# Fitting a minibinder to a Methylobacterium response regulator

This site on a Methylobacterium response regulator asks one small protein to satisfy two kinds of chemistry. Nonpolar helical side chains need cover from water, while the charged and hydroxyl-bearing residues around them need either water or a polar partner. All structures and binding changes here are computed, and none has been checked by experiment.

Target sequence: MREAERIEILLAEDEPLARMAAAQALSAVGLEVIQASDATQALAILAERETVRVLVTDIVMPSGTVNGYQLAAMIAVRWPQIRILIVSGADRPQPGELPLGVGFLAKPWTGPDLADAVLALVERQNLRA

Starting 63-residue binder: MDFFDVLRKLAKKAKGSPRLANLVEALLDLVEAYEKGRLRGISYKRLSNLVKAVEKEVEEYAQ

Modelled complex:
């Protein structure tokens, strides 16, 4: 198709090894991954790039001011076209705490499970475009 | 708390940092959506705590 055939995923994860592992799993299925080490960096990337389709964010990012839950809420308001996958092992959202259409993946995850969850969000986005 | 007064002041202090400026602008949009009754799942307390946390970060940047 076009040179921009790859789907861009923004990955917000503050733990470097977890970030690398997630980025590798997503890249293995043909997704282009842009990495952010905290929510503030993720927001800065979104301000510069209109091509991001999915945010994958951990909830707990203790190195920053904003957790992934708060990041997801801000992005849902400011960039409503972006689909969001929340990854969590500790904090589970209460029913109704997140906008409809936000995906959730529990830790520990496998590479295939992460990739499948993201691809499912991309597929739903295409149906709604 | 008057979220908009706080955040407008923080926007001025954050002008030297594109990253903090983007954070403050995203938070302004969130607060606007909350005030208009367009958010679900965010309590006043959670929103207030977020505004305070961002205030602390911007103030540390600005000294």
């Amino acid at each position: 198709m076009r040179e921009a055939e790859r789907i861009e995923i923004l990955l917000a994860e503050d733990e470097p090894l977890a970030r690398m592992a997630a980025a590798q799993a997503l890249s293995a299925v043909g997704l282009e991954v842009i990495q952010a080490s905290d929510a503030t960096q993720a927001l800065a990337i979104l301000a510069e790039r209109e091509t991001v389709r999915v945010l994958v964010t951990d909830i707990v990012m203790p190195s920053g001011t904003v957790n992934g839950y708060q990041l997801a809420a801000m992005i849902a308001v400011r960039w409503p076209q972006i689909r969001i996958l929340i990854v969590s092992g500790a904090d589970r959202p209460q029913p109704g705490e997140l906008p409809l259409g936000v995906g959730f993946l529990a830790k520990p995850w496998t590479g295939p499970d992460l990739a499948d969850a993201v691809l499912a969000l991309v597929e739903r986005q295409n149906l709604r475009a | 708390m008057d979220f908009f007064d706080v955040l407008r002041k923080l926007a001025k202090k954050a002008k030297g940092s594109p990253r903090l400026a983007n954070l403050v602008e995203a938070l302004l949009d969130l607060v606007e959506a909350y005030e208009k009754g367009r958010l679900r799942g965010i309590s006043y307390k959670r929103l207030s705590n977020l505004v305070k946390a961002v205030e602390k970060e911007v103030e540390e940047y600005a000294q």

At the start, binder helix 2 lays Leu23, Ala26, Leu30 and Ala33 across target Leu43, Ala73, Met74 and Val77, while its Glu25 and Asp29 pair with target Arg78. From helix 3, Arg46, Leu50 and Glu57 reach target Glu97, Gln70 and Thr65, respectively. Every mutation is made in the binder, on the running best.

## 1. L23V and E25D

Probably, L23V with E25D leaves the binder holding the target far less tightly. No reliable complex emerges. In helix 2, Leu23 had covered target Leu43 and Met74, and Glu25 had formed a salt bridge with target Arg78. Valine may be too short for that nonpolar patch, though the mutations cannot be judged separately.

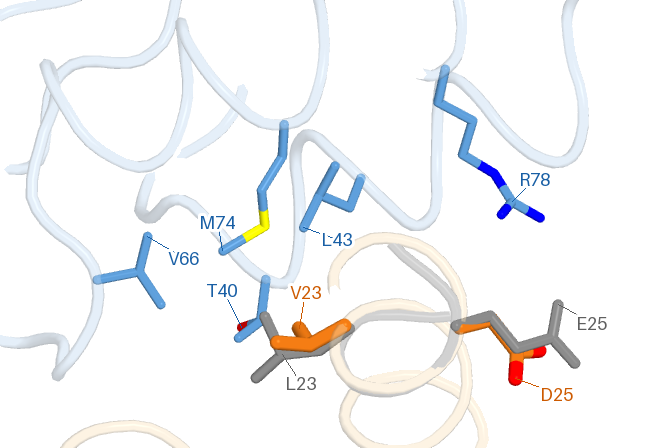
L23V and E25D near target Leu43, Met74 and Arg78, with old side chains gray, new ones orange and target residues blue. Only one of the repeated predictions is pictured each time, with dashes for its possible hydrogen bonds; the text goes by what most predictions agree on, which may be fewer bonds.

## 2. G41A and L50A

Our model estimates that G41A with L50A hardly changes binding. In the binder's loop, Ala41 reaches target Pro99, whereas glycine only grazed Gly96 and Glu97. Ala50 keeps target Gln70 but gives up Met74, and binder Glu25 loses its salt bridge. Gains and losses may cancel, and the running best stands.

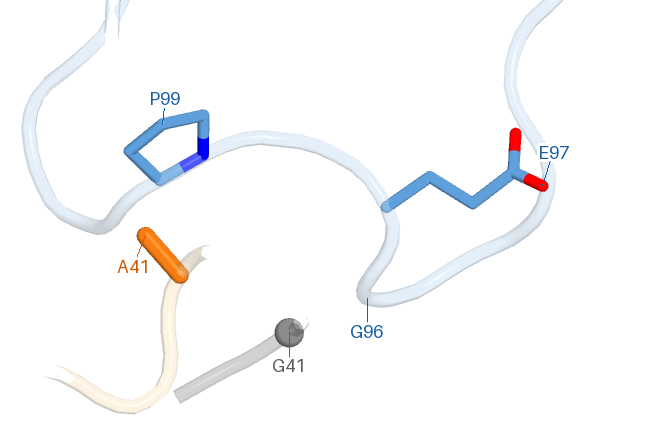
G41A beside target Gly96, Glu97 and Pro99.

## 3. L50T and E60M

Predicted affinity following L50T and E60M increases greatly over the running best. Thr50 keeps target Gln70 and releases Met74, while Met60 brushes target Thr65, where glutamate had no lasting contact.

Elsewhere in helix 3, binder Val54 takes up target Met74, and binder Ala53 meets target Val66 and hydrogen-bonds through its backbone to Thr65. The helix may be seating better, even though binder Leu23 leaves target Leu43. Neither mutation earns the credit alone, and both carry forward.

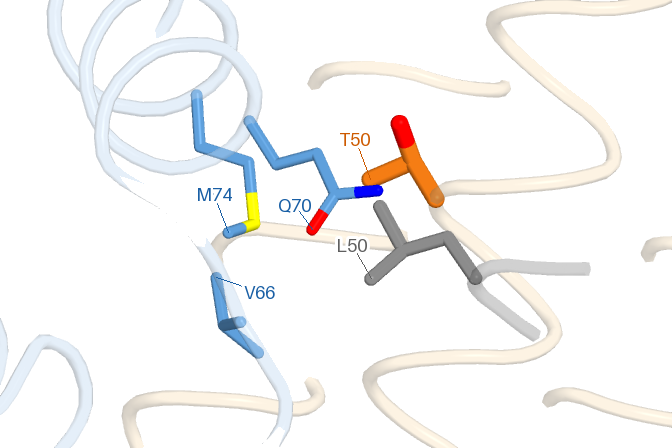
L50T with target Val66, Gln70 and Met74.

## 4. D29A and L30P

For D29A with L30P, the computed binding outlook is strongly negative, with no dependable binding arrangement. Alanine cannot replace Asp29's salt bridge to target Arg78. Proline, replacing the leucine against target Ala73 and Met74, lacks a backbone NH and may distort helix 2. Either could be responsible.

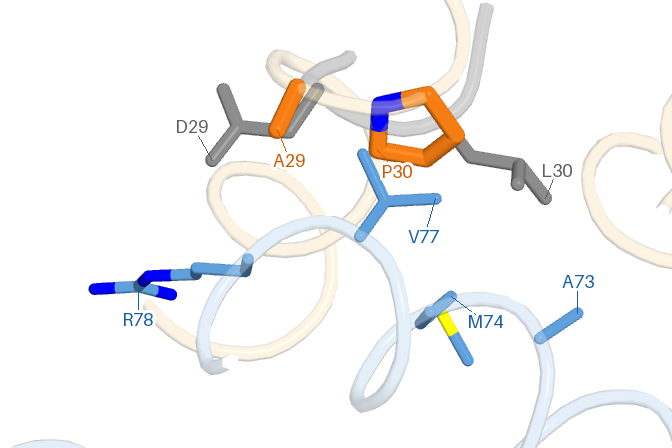
L30P and D29A facing target Ala73, Met74, Val77 and Arg78.

## 5. L20A and S43T

The predicted bottom line on L20A and S43T is essentially unaffected binding. Neither leucine nor alanine at binder position 20 engages the target steadily, and loop residue Thr43 loses only serine's faint touch on target Gly96. Both positions seem peripheral, and neither mutation is kept.

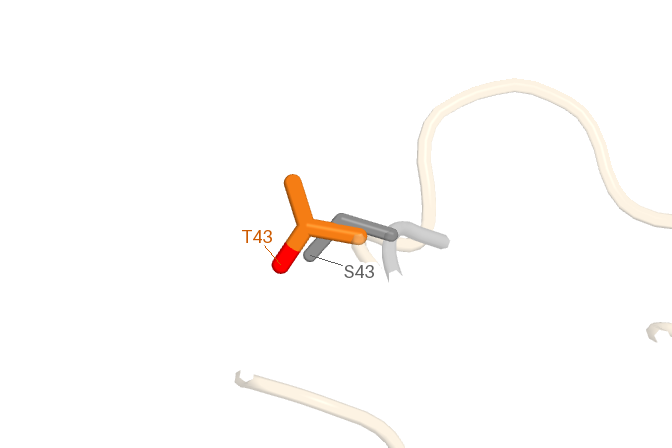
S43T, with no target residue near enough to draw.

## 6. N49I and E57N

The N49I/E57N mutant is expected to underperform the running best in binding. Binder position 49 only skims target Gln70 with either residue. Glu57 had hydrogen-bonded to target Thr40 and Thr65, including the latter's backbone. Asn57 retains Thr65 but loses that backbone bond and Thr40, suggesting that glutamate's reach and charge matter.

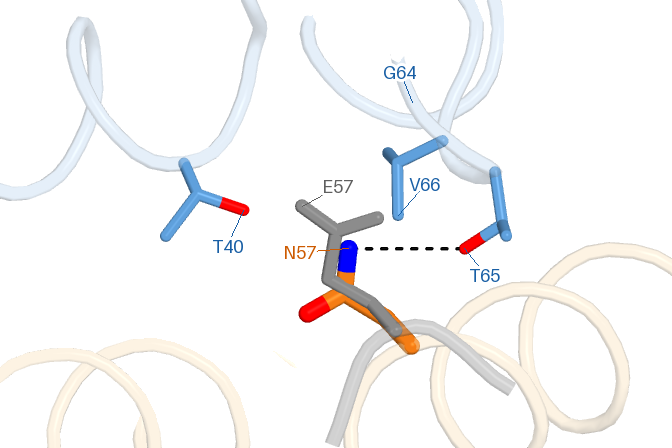
E57N near target Thr40, Gly64, Thr65 and Val66.

## 7. L23I and L27F

L23I with L27F probably leaves the binder far more loosely bound. Ile23 keeps target Met74 and trades Thr40 for Leu43 and Val66. Phe27, like leucine, scarcely reaches target Met74, which binder Val54 now loses. These contacts hardly explain so large a drop, although the ring might crowd the binder's helices.

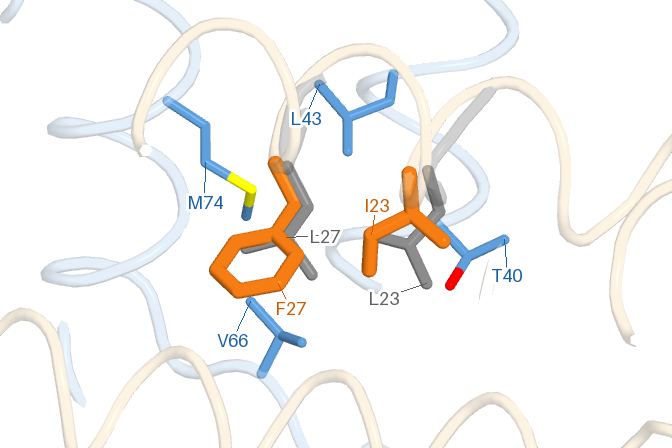
L23I and L27F with target Thr40, Leu43, Val66 and Met74.

## 8. A26G and E57K

Our model estimates that A26G with E57K sharply diminishes binding, and it finds no convincing complex. Glycine removes the methyl that rested on target Leu43 and Met74, and it tends to loosen helices. Lysine cannot accept Glu57's hydrogen bonds from target Thr40 and Thr65. Both are plausible causes.

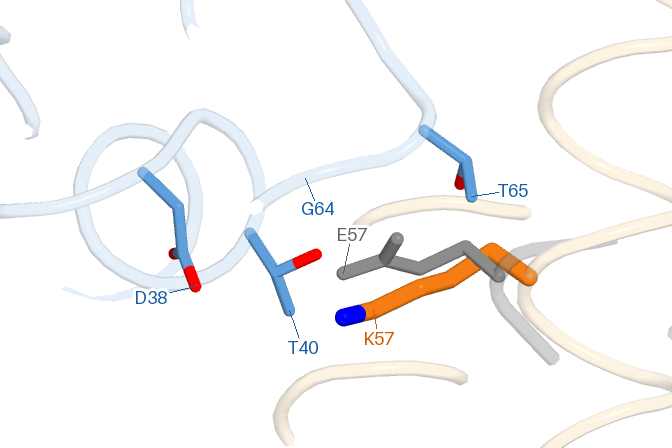
E57K near target Asp38, Thr40, Gly64 and Thr65.

## 9. E25D and R46Q

Following E25D and R46Q, modelled affinity is roughly maintained. Asp25 trades the salt bridge to target Arg78 for a backbone hydrogen bond, and Gln46 touches target Glu97 without pairing charges. A new backbone bond between binder Ser43 and target Gly96 may compensate. Neither mutation is kept, but tolerance of E25D here casts more suspicion on L23V in mutant 1.

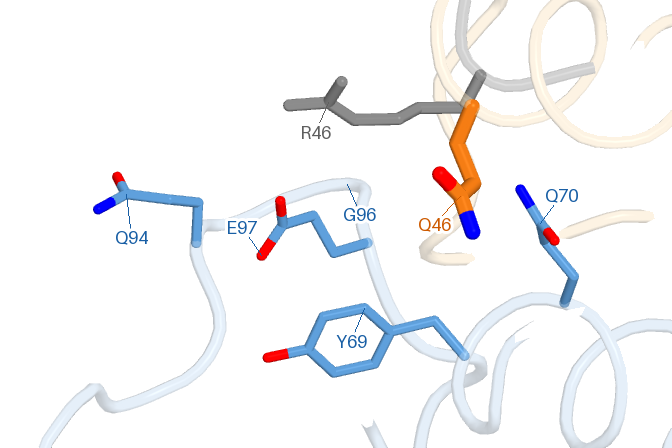
R46Q near target Tyr69, Gln70, Gly96 and Glu97.

## 10. D29E and K56R

The predicted binding outlook for D29E with K56R is neutral. Glu29 preserves the salt bridge to target Arg78 and also leans against it, while Arg56 rests on target Thr65 as lysine did. Conserving charge appears to conserve their roles, and the running best stays.

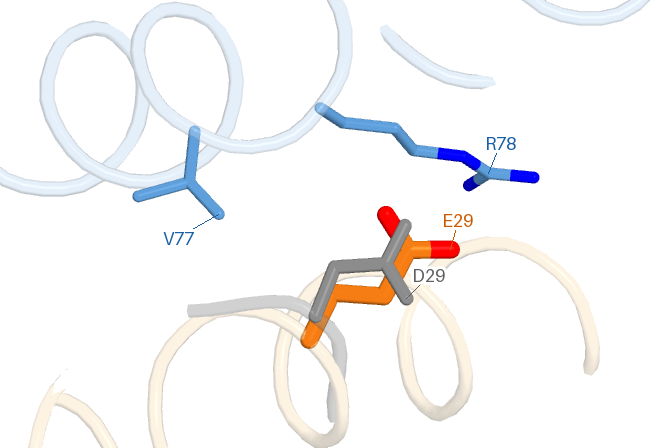
D29E beside target Val77 and Arg78.

## 11. L23I and R46Q

For L23I with R46Q, the computed bottom line is little change in binding, and neither is retained. Ile23 again meets target Leu43, Val66 and Met74. Gln46 again gives up the salt bridge to target Glu97 as binder Ser43 bonds to target Gly96. Isoleucine thus seems acceptable, pointing to L27F or its pairing with L23I in mutant 7.

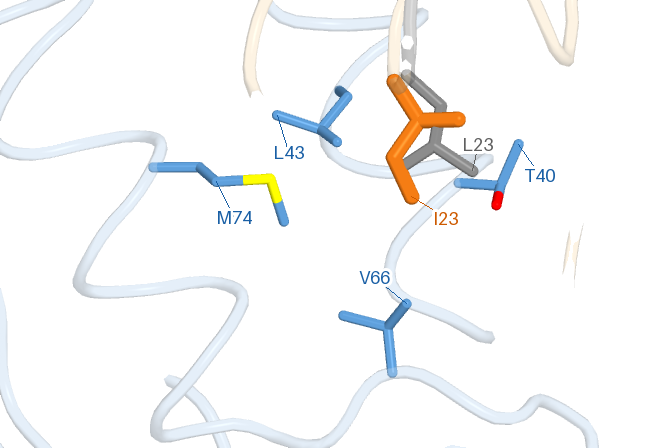
L23I with target Thr40, Leu43, Val66 and Met74.

## 12. L30Q and E57R

The L30Q/E57R mutant is predicted to bind far worse than the running best, with no trustworthy placement on the target. Glutamine puts a polar amide where leucine covered target Ala73 and Met74. Arginine replaces the acceptor serving target Thr40 and Thr65 with a bulky donor. Either mismatch might suffice.

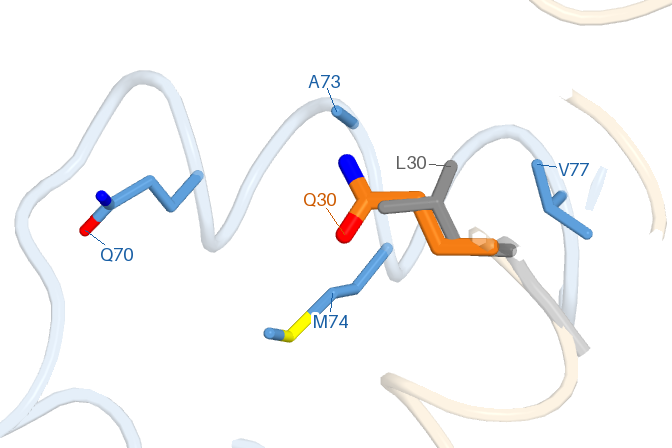
L30Q facing target Gln70, Ala73, Met74 and Val77.

## 13. L27M and L39I

L27M with L39I probably leaves binding about as tight as before. Met27 and loop residue Ile39 turn glancing contacts with target Met74 and Val77, respectively, into fuller ones. However, binder Val54 leaves target Met74 and binder Glu57 loses its own backbone's bond to target Thr65. The exchange may be even, and neither mutation is kept.

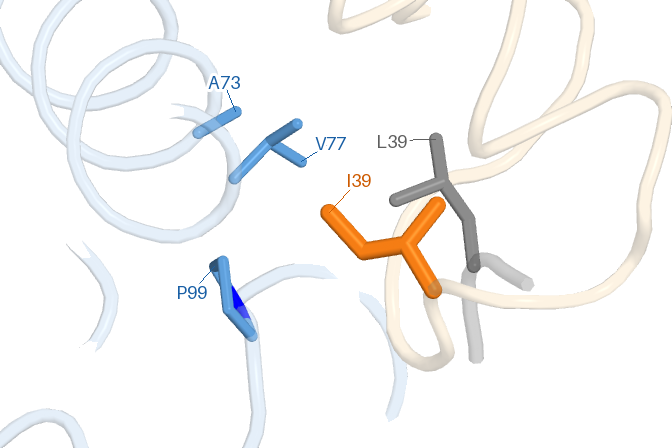
L39I near target Ala73, Val77 and Pro99.

## 14. L20I and A26F

Our model estimates that L20I with A26F greatly weakens binding. Binder position 20 remains uninvolved. Phe26 keeps target Leu43 but leaves Met74 for Arg78 and Trp79, while binder Glu25 loses its salt bridge and binder Val54 loses Met74. The ring likely wedges apart surfaces that alanine lets meet.

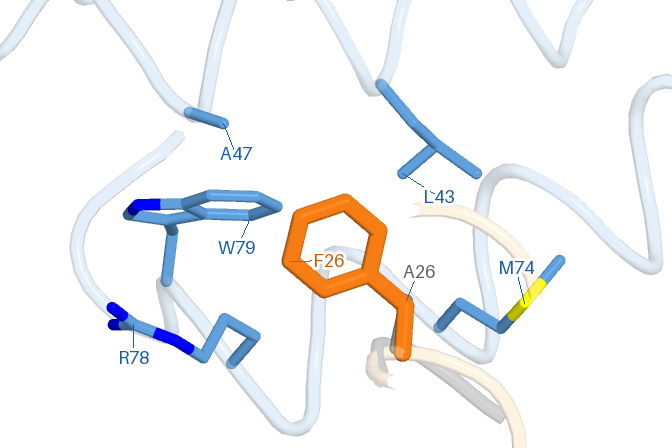
A26F among target Leu43, Ala47, Met74, Arg78 and Trp79.

## 15. R19E and Y61K

Predicted affinity following R19E and Y61K increases relative to the running best. Arg19 had paired with target Asp38 and touched Thr40, whereas Glu19 lies against target Ala44. Lys61 takes over the salt bridge, where tyrosine merely grazed target Ser63. A positive charge on helix 3 may also ease repulsion between binder Glu57 and target Asp38. Both mutations carry forward, their shares unresolved.

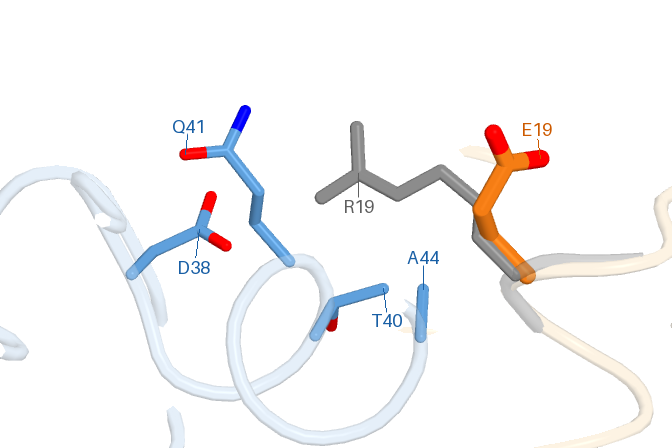
R19E near target Asp38, Thr40, Gln41 and Ala44.

## 16. G41N and R46T

The computed binding outlook for G41N with R46T is neutral. Asn41 reaches target Leu100, and Thr46 hydrogen-bonds to the backbone of target Gly96. The glycine and arginine they replace had only fleeting contacts here, so this edge appears permissive. The running best is unchanged.

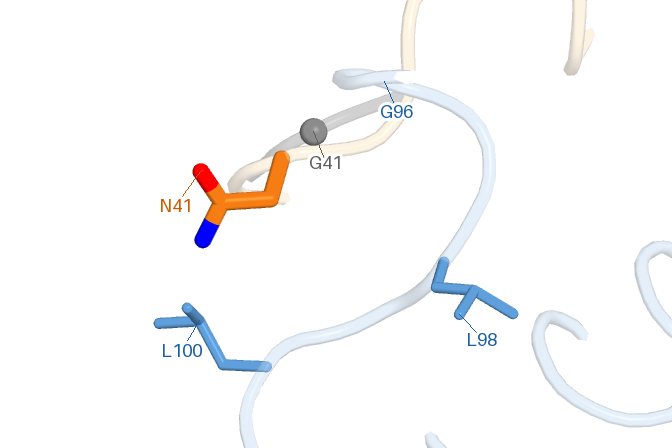
G41N near target Gly96, Leu98 and Leu100.

## What the predictions favor

The best design is mutant 15, which carries R19E, L50T, E60M and Y61K and is predicted to bind far better than the start, through a confidently modelled interface.

Final binder: MDFFDVLRKLAKKAKGSPELANLVEALLDLVEAYEKGRLRGISYKRLSNTVKAVEKEVEMKAQ

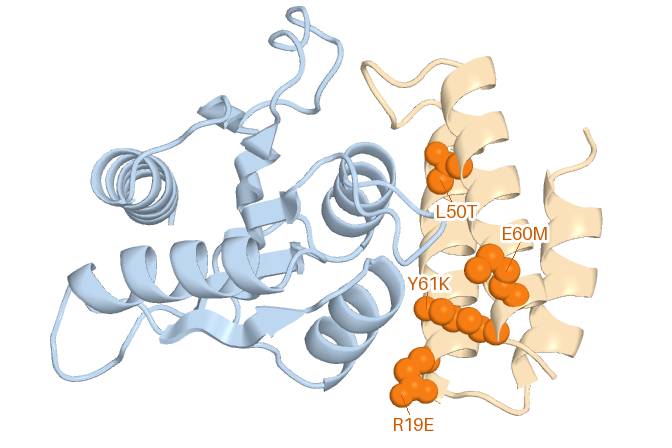
The final complex, with the target pale blue, the binder pale orange and side chains differing from the start as orange spheres.

The predictions favor close nonpolar cover for target Leu43, Ala73, Met74 and Val77: leucine or isoleucine at binder position 23, alanine at 26 and 33, leucine at 30 and valine at 54. An acid at binder position 29 suits target Arg78, with support from binder Glu25.

On helix 3, they favor Thr50 together with Met60, Ala53 close to the target's Thr65–Val66 loop, and Glu57 bonding to target Thr40 and Thr65. Lys61, introduced alongside Glu19, supplies a countercharge for target Asp38. Binder positions 20, 41, 43 and 46 appear forgiving.

The changes to avoid, each inferred from paired mutations, are valine at binder position 23, glycine at 26, phenylalanine at 26 or 27, loss of the acid at 29, proline or glutamine at 30, and a shorter amide or a positive charge at 57.